Shaping a minibinder against a Pseudomonas RES domain-containing protein

How does a small protein cover a greasy patch without stranding the polar groups around it? On this RES domain-containing protein from Pseudomonas, the site is a largely nonpolar helix bordered by loops that present prolines, aromatic rings, charges and exposed backbone. Every structure and outcome here is computed; none is measured.

Target sequence: MDAWRISRAAFARDCSGQHAAQFGARWNQQDHRALYVTLTPALCALEALMHARELPQDLKLVQLKLPDGPALYHAPDFEQLPSGWDAHPADTPGQQFGTPWLIQGLHLGLILPSSILPQTHILMLNPAHSAAERIEIVDISAFPHWPVSTTTRPRTCPAIS

Starting binder, 91 residues: GFERFLQSLGLPPLTKELFRLFHMVVMRFVRKMQRFAAAGGDPAEHRRRLREMMHKVRKFRRVALKRARPDQFDSVNRVKDWLMRELRKLE

Modelled complex:
Amino acid sequence: MDAWRISRAAFARDCSGQHAAQFGARWNQQDHRALYVTLTPALCALEALMHARELPQDLKLVQLKLPDGPALYHAPDFEQLPSGWDAHPADTPGQQFGTPWLIQGLHLGLILPSSILPQTHILMLNPAHSAAERIEIVDISAFPHWPVSTTTRPRTCPAIS
Amino acid sequence: GFERFLQSLGLPPLTKELFRLFHMVVMRFVRKMQRFAAAGGDPAEHRRRLREMMHKVRKFRRVALKRARPDQFDSVNRVKDWLMRELRKLE
Repeated sequence: MDAWRISRAAFARDCSGQHAAQFGARWNQQDHRALYVTLTPALCALEALMHARELPQDLKLVQLKLPDGPALYHAPDFEQLPSGWDAHPADTPGQQFGTPWLIQGLHLGLILPSSILPQTHILMLNPAHSAAERIEIVDISAFPHWPVSTTTRPRTCPAIS
Repeated sequence: GFERFLQSLGLPPLTKELFRLFHMVVMRFVRKMQRFAAAGGDPAEHRRRLREMMHKVRKFRRVALKRARPDQFDSVNRVKDWLMRELRKLE
């Protein structure tokens, strides 16, 4: 299954989730690795444009191939999400929900609503899950418009260890 | 409405999907700002948030133009104009 993320060029091949661990993010506490992806490139662009006043010139759109299999992914019911998960700026309720999921390590990915547009979904990937080594980089292109790599071979994300 | 207008344009599929998603965000924002005003929200904060969203519409236009062919530029600008008209109703 295809997934997308946007990152600075220096981190385009880094699937370790360390960037999210540095300060925490909406669904993970500090010091817990998580990789945030979208299921369409349009949603990826939307997320980037909603958060930045100005876009850095070195952004890359990274296309990933994720392992197939419904058992690898969990989608909590909307009612299970804590009150305040969608706060702006992000607050602790989402972190308190997602961090135990990362620690349990039962699934590769957690399917979560977008705080910008909750009828759409994002995916939080657990880099510590054994299936994470099956994540492949398919393409890296300039965001929004620079010549794309002509490389057609899938590239494996760096293993987490 | 907007969906029929968007489908009438000669835009790339990913650009159409981006604008569809962004129109949903803009309309959600419009509803939130109407509730903010009805609840007696601070007019200066209302104006600040509105200007911030207008800036985001202009950013989306720039991104769309970089992905568009020159013969599609008018279509991109027409979508931008639609979204700006929705926001100007809040002024």

The binder lays its second and third helices across the site. Helix 2 meets the target helix (Pro41 to Met50) and the loop around target Leu117, while helix 3 reaches from target Glu54 past Leu49 to Pro144. Each design is made from the running best, initially this starting binder. Swapped residues always belong to the binder, and the partners they touch belong to the target.

Design 1. R28K+K66H changes Arg28 on helix 2, which rests on target Pro118, and Lys66 on helix 3, which rests on Pro144. The prediction is that binding stays about the same, so the running best stands. Lys28 hydrogen-bonds to the Ile116 backbone and His66 adds contact with His145, while binder Arg67 loses its backbone bond to Pro144. These small gains and losses may cancel.

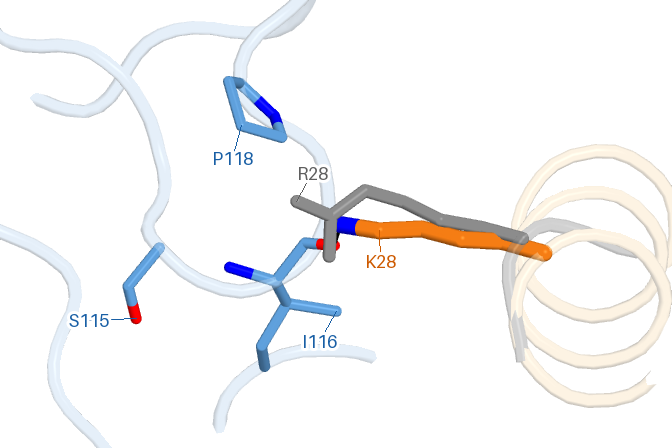
R28K beside target Ser115, Ile116 and Pro118, with the old side chain gray, the new one orange and target residues blue. Each close-up shows one of several predicted models, with close polar atoms joined by dashes; some don't hold up in repeat predictions, and the text doesn't count them.

Design 2. E17V replaces a helix 2 glutamate that lies against target Ala42. Grafting it onto the running best greatly loosens the predicted grip, and the swap is dropped. No reliable bound arrangement emerges. The modest contact with Ala42 does not explain so large an effect.

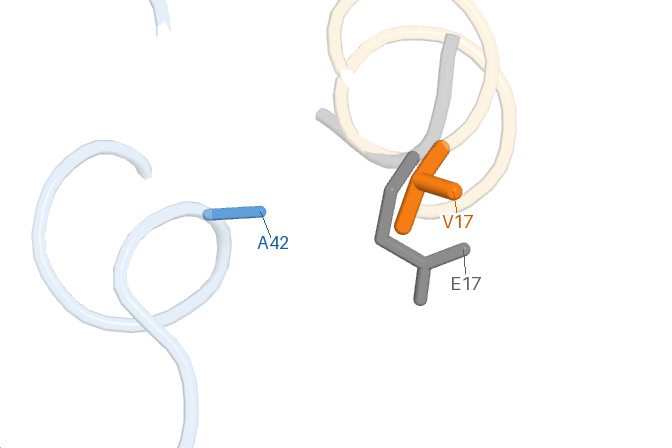
E17V beside target Ala42.

Design 3. L18D alters the neighboring leucine, which sits on target Ala45 and Leu46. With this swap, the modelled complex seems far more loosely bound, and the binder cannot be placed with confidence. Aspartate probably pays heavily for shedding water against a nonpolar surface that offers its charge no partner.

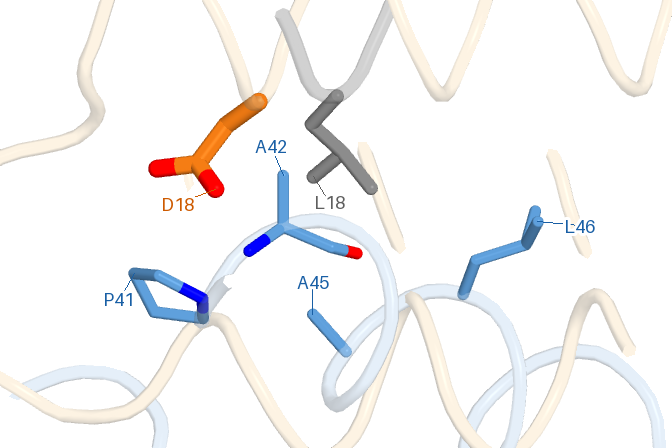
L18D overlaid on the earlier design's pose, with target Pro41, Ala42, Ala45 and Leu46.

Design 4. L14Y+L21H changes two helix 2 leucines: Leu14 touches target Pro41, and Leu21 nestles among Ala42, Leu43 and Leu117. Here is the call: predicted binding is sharply down. Tyr14 adds Trp146 and His21 keeps the same neighbors, while binder Arg67 loses its bond to Pro144. A polar ring in the greasy recess at position 21 is a plausible cause, though the swaps are not separated.

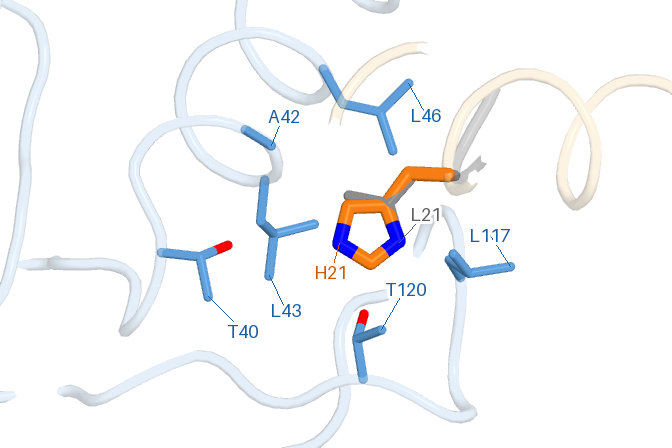
L21H among target Thr40, Ala42, Leu43, Leu46, Leu117 and Thr120.

Design 5. F22D+K66D puts aspartates in place of Phe22, which covers target Leu46 and Met50 from helix 2, and Lys66, beside Pro144. The pair greatly weakens predicted affinity. The complex has no dependable geometry from which to read contacts. Burying a carboxylate against leucine and methionine is likely costly, and the charge reversal at 66 may contribute.

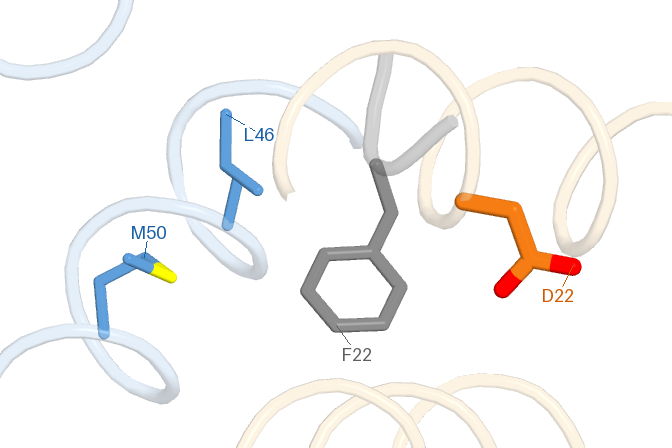
F22D overlaid on the earlier design's pose, with target Leu46 and Met50.

Design 6. Consider F60R+R62K on helix 3, where Phe60 contacts target Leu46 and Leu49, and Arg62 forms a salt bridge with Glu54. Relative to the running best, expected affinity is lowered a great deal, and the binder's position becomes uncertain. Lysine preserves the charge at 62, so suspicion falls mainly on the arginine introduced opposite the leucines.

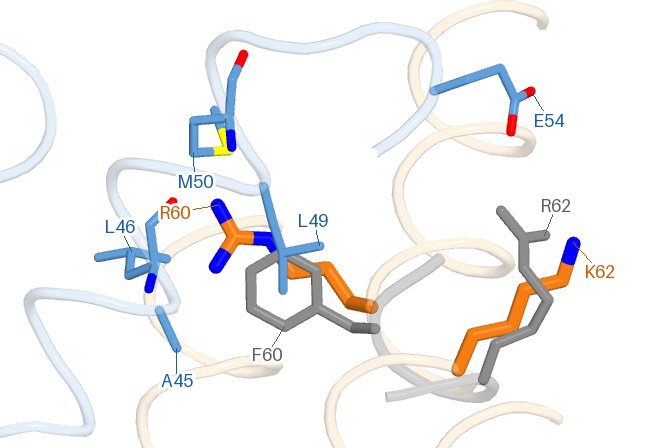
R62K and F60R overlaid on the earlier design's pose, with target Ala45, Leu46, Leu49, Met50 and Glu54.

Design 7. L21N+V63M changes Leu21, between target Ala42, Leu43 and Leu117, and Val63 on helix 3, between Leu49 and Pro144. The expectation is that this weakens binding severely. Asn21 retains only Leu117 and Met63 only Leu49, and binder Val25 slips off Leu46. A short polar amide may underfill one space while a longer methionine fits the other poorly.

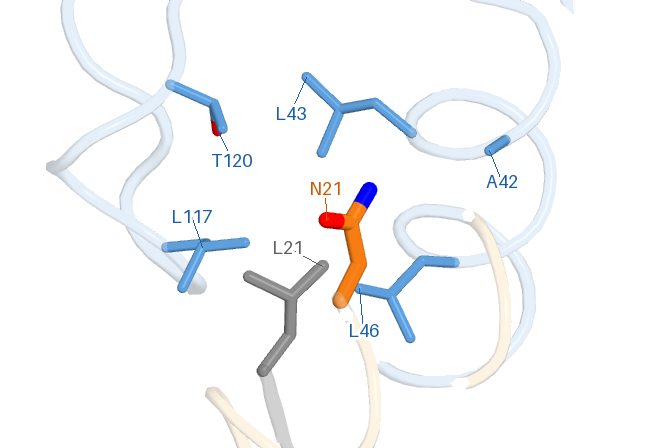
L21N among target Ala42, Leu43, Leu46, Leu117 and Thr120.

Design 8. L18M+V25F alters Leu18, on target Ala45 and Leu46, and Val25, which spans Leu46, Met50, Ile116 and Leu117 from helix 2. Adding these swaps loosens the computed grip drastically. Met18 now touches Ala42 and Ala45, and Phe25 keeps only Met50 and Ile116, so both lose Leu46. Since both remain nonpolar, shape is the likelier problem.

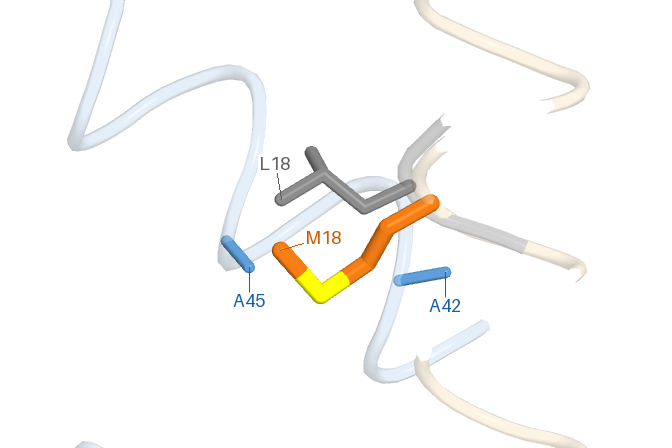
L18M with target Ala42 and Ala45, the old binder overlaid on the new pose.

Design 9. F60W+K66R enlarges Phe60, on target Leu46 and Leu49, and Lys66, on Pro144. With these swaps, the predicted complex seems more loosely bound, and the starting binder remains the running best. Trp60 leaves the leucines for Trp146, and Arg66 only grazes Gln57. The indole may be too bulky to sit where the phenyl ring does.

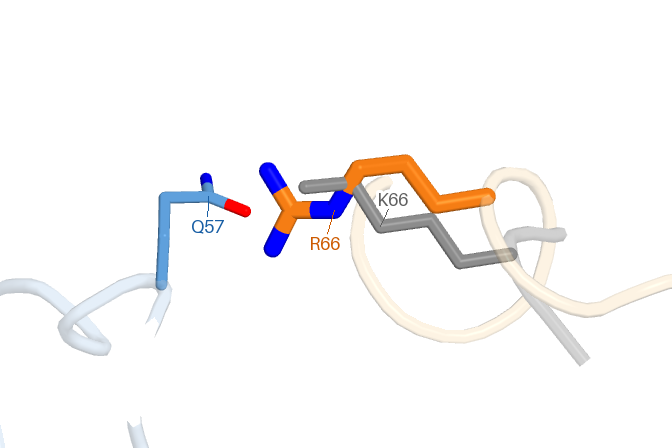
K66R with target Gln57, the old binder overlaid on the new pose.

Design 10. F22M+R67A replaces Phe22, on target Leu46 and Met50, and Arg67 on helix 3, which bonds to the Pro144 backbone and leans on His145. The call is that predicted binding is up, and both swaps are carried forward. Met22 keeps Met50, Ala67 just brushes Pro144 and Trp146, and binder Val63 gains Phe143. The swapped residues lose contacts, so the gain is not readily explained; less bulk may let the helices settle better.

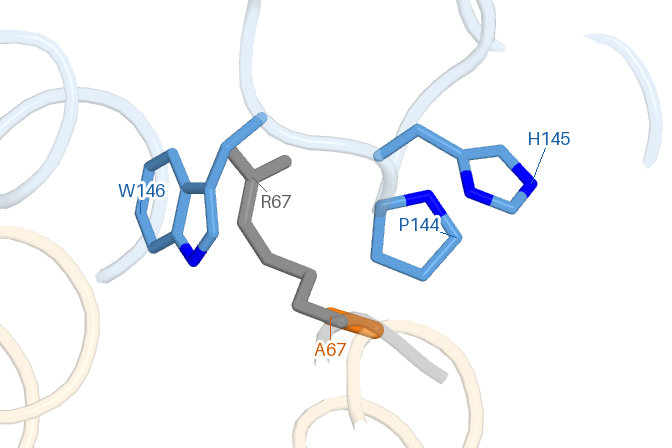
R67A beside target Pro144, His145 and Trp146.

Design 11. M22K+K59R changes Met22, on target Met50, and Lys59 on helix 3, which bonds to the backbone of Leu49, Ala52 and Arg53 and lies against Leu49 and Leu55. This pair weakens computed affinity greatly and is discarded. No trustworthy placement results. As in design 5, a charge at 22 faces a nonpolar surface, a likely penalty, although arginine may also crowd the loop at 59.

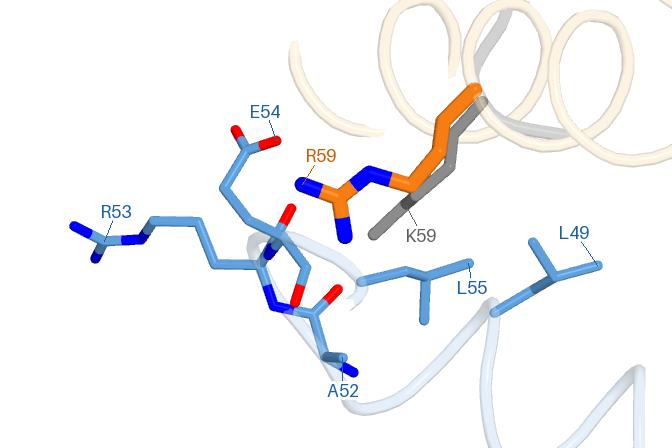
K59R overlaid on the earlier design's pose, with target Leu49, Ala52, Arg53, Glu54 and Leu55.

Design 12. Consider K59M alone, which removes the amino group that bonds to that stretch of target backbone. Predicted affinity is raised, and the swap joins the running best. Met59 lies against Leu49, Arg53, Glu54 and Leu55, while binder Lys56 picks up backbone bonds to Leu49 and Ala52. Methionine probably fills the space without the cost of burying a charge, as its neighbor takes over part of the polar role.

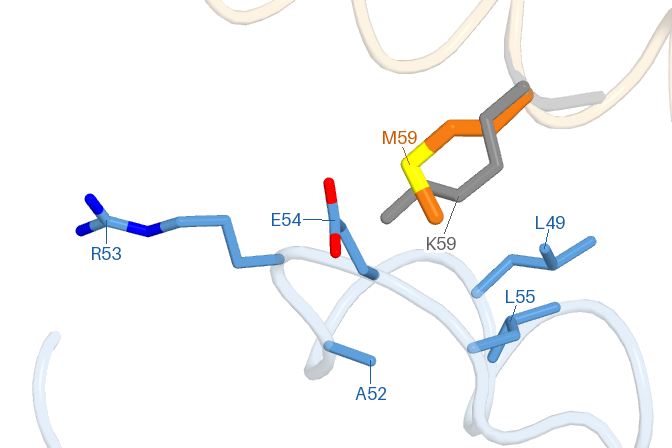
K59M among target Leu49, Ala52, Arg53, Glu54 and Leu55.

Design 13. F60V+A67N changes Phe60, now on target Leu46, Leu49 and Met50, and Ala67, which skims Pro144 and Trp146. The prediction is that this strengthens binding, and both swaps are kept. Val60 touches only Leu49, while Asn67 bonds to the backbone of Pro144 and Trp146 and rests against His145 and Trp146. Binder Met53 gains Met50, and binder Val63 trades Phe143 for Trp146. A smaller residue at 60 may let helix 3 reseat while the amide secures the loop, but neither swap can be credited alone.

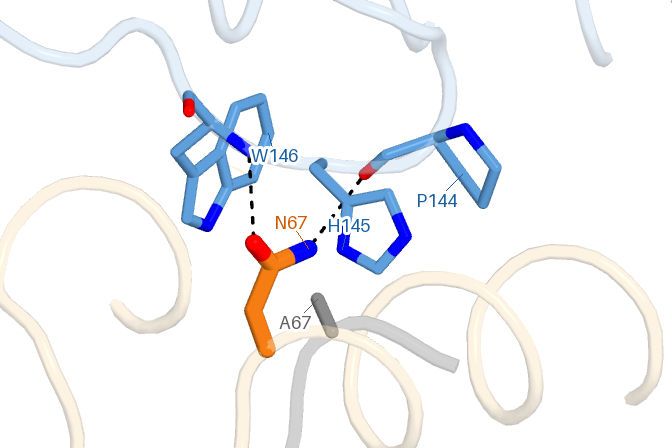
A67N beside target Pro144, His145 and Trp146.

Design 14. L14D replaces Leu14, which now touches target Pro41 and Trp146. Grafting it on leaves the modelled grip about unchanged, so leucine stays. Asp14 keeps both partners, although binder Met59 loses Glu54. Unlike position 18, this spot may be close enough to the rim for a carboxylate to remain hydrated.

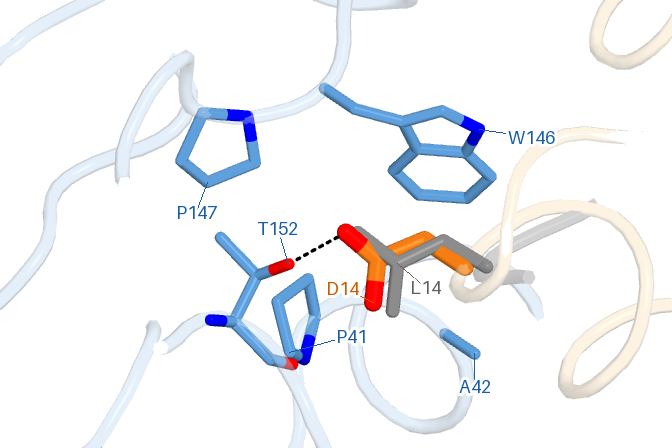
L14D with target Pro41, Ala42, Trp146, Pro147 and Thr152.

Design 15. R28I shortens the side chain resting on target Pro118 and removes its charge. With this swap, the computed complex seems about as tightly bound, and Arg28 is retained. Ile28 makes only glancing contact with Leu117 and Gln119. Together with design 1, this suggests that the Pro118 contact contributes little.

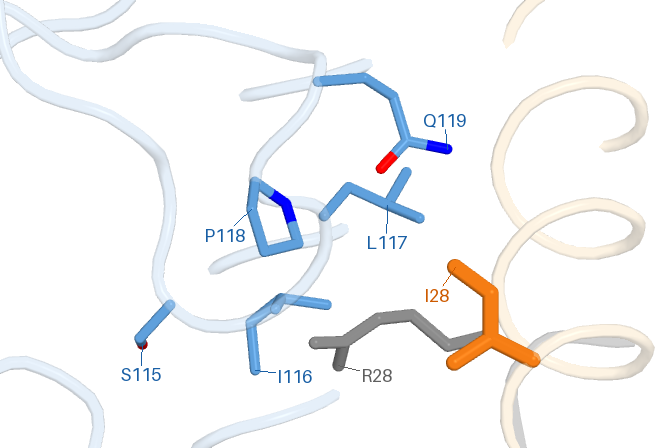
R28I beside target Ser115, Ile116, Leu117, Pro118 and Gln119.

Design 16. E17Y+V25W puts aromatic rings in place of Glu17, on target Ala42, and Val25, on Leu46, Met50 and Leu117. Here the call is that expected binding is far down. Tyr17 adds Thr40 and Trp25 exchanges Leu117 for Ile116, while binder Met22, Met53 and Lys56 all lose their packing against Met50. The tryptophan may wedge them away, though design 2 suggests that losing Glu17 could hurt too.

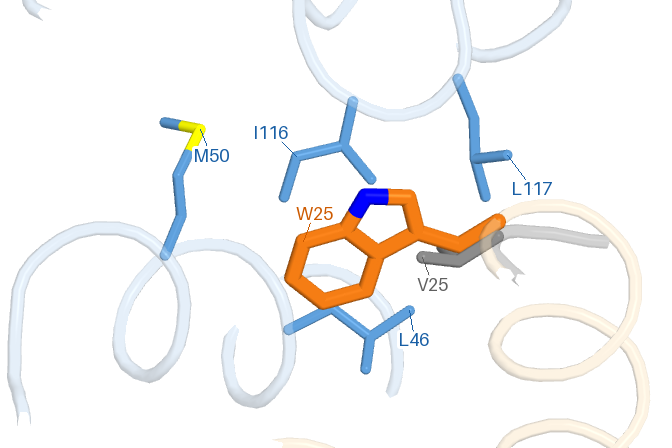
V25W among target Leu46, Met50, Ile116 and Leu117.

Design 17. K56L+V63L changes Lys56, which bonds to the backbone of target Leu49 and Ala52 and touches Met50, and Val63, among Leu49, Pro144 and Trp146. The pair weakens predicted affinity severely and is not kept. Leu56 contacts Leu49 and Met50 without hydrogen bonds, and Leu63 trades Leu49 for Phe143. Binder Leu18 and Leu21 lose Leu46, and binder Thr15 loses its bond to Trp146. Unpaired backbone and extra bulk may together unseat the binder.

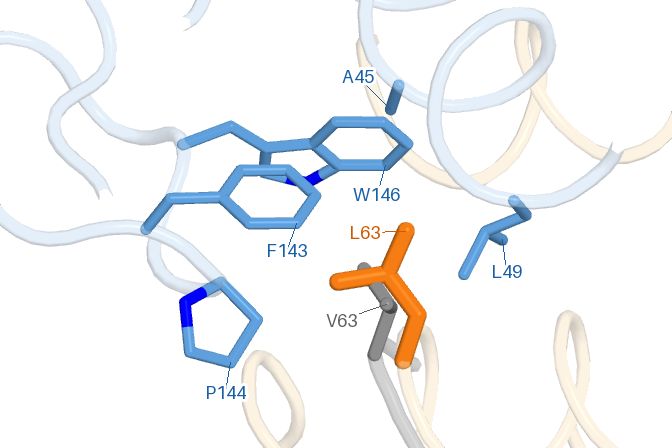
V63L among target Ala45, Leu49, Phe143, Pro144 and Trp146.

The best of the series is design 13, which carries F22M+K59M+F60V+R67N relative to the start. It is predicted to bind far better than the starting binder, with a confidently modelled interface.

Final sequence: GFERFLQSLGLPPLTKELFRLMHMVVMRFVRKMQRFAAAGGDPAEHRRRLREMMHKVRMVRRVALKNARPDQFDSVNRVKDWLMRELRKLE

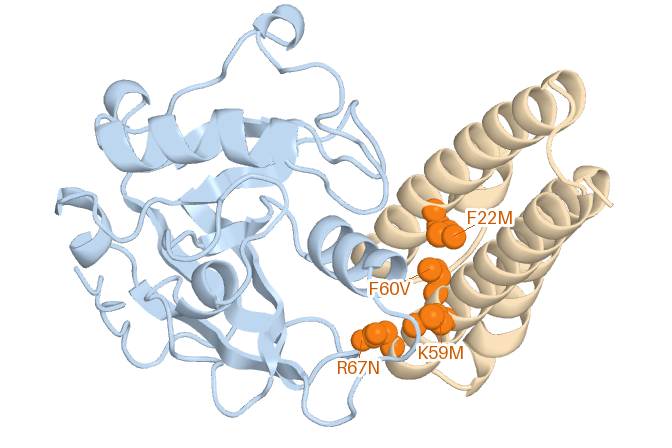
The whole final complex, with the target pale blue, the binder pale orange and side chains that differ from the start as orange spheres.

The predictions favor a nonpolar core of moderately sized side chains. On binder helix 2, Leu18, Leu21, Met22 and Val25 cover target Leu46, Met50 and Leu117. On helix 3, Met59, Val60 and Val63 gather around target Leu49, and methionine at 59 is the only gain isolated by a single swap. Around this core, they favor polar groups that meet loop backbone: binder His55 at target Arg53, Lys56 at Leu49 and Ala52, and Asn67 at Pro144 and Trp146. They also favor keeping binder Glu17, for unclear reasons, whereas positions 14 and 28 appear tolerant.

The clearest thing to avoid in the core is an aspartate at binder position 18. On the less direct evidence of paired swaps, the predictions also disfavor charges at 22 or 60, polar residues at 21, aromatic rings at 25, tryptophan at 60, side chains larger than valine at 63, and loss of the hydrogen-bonding lysine at 56.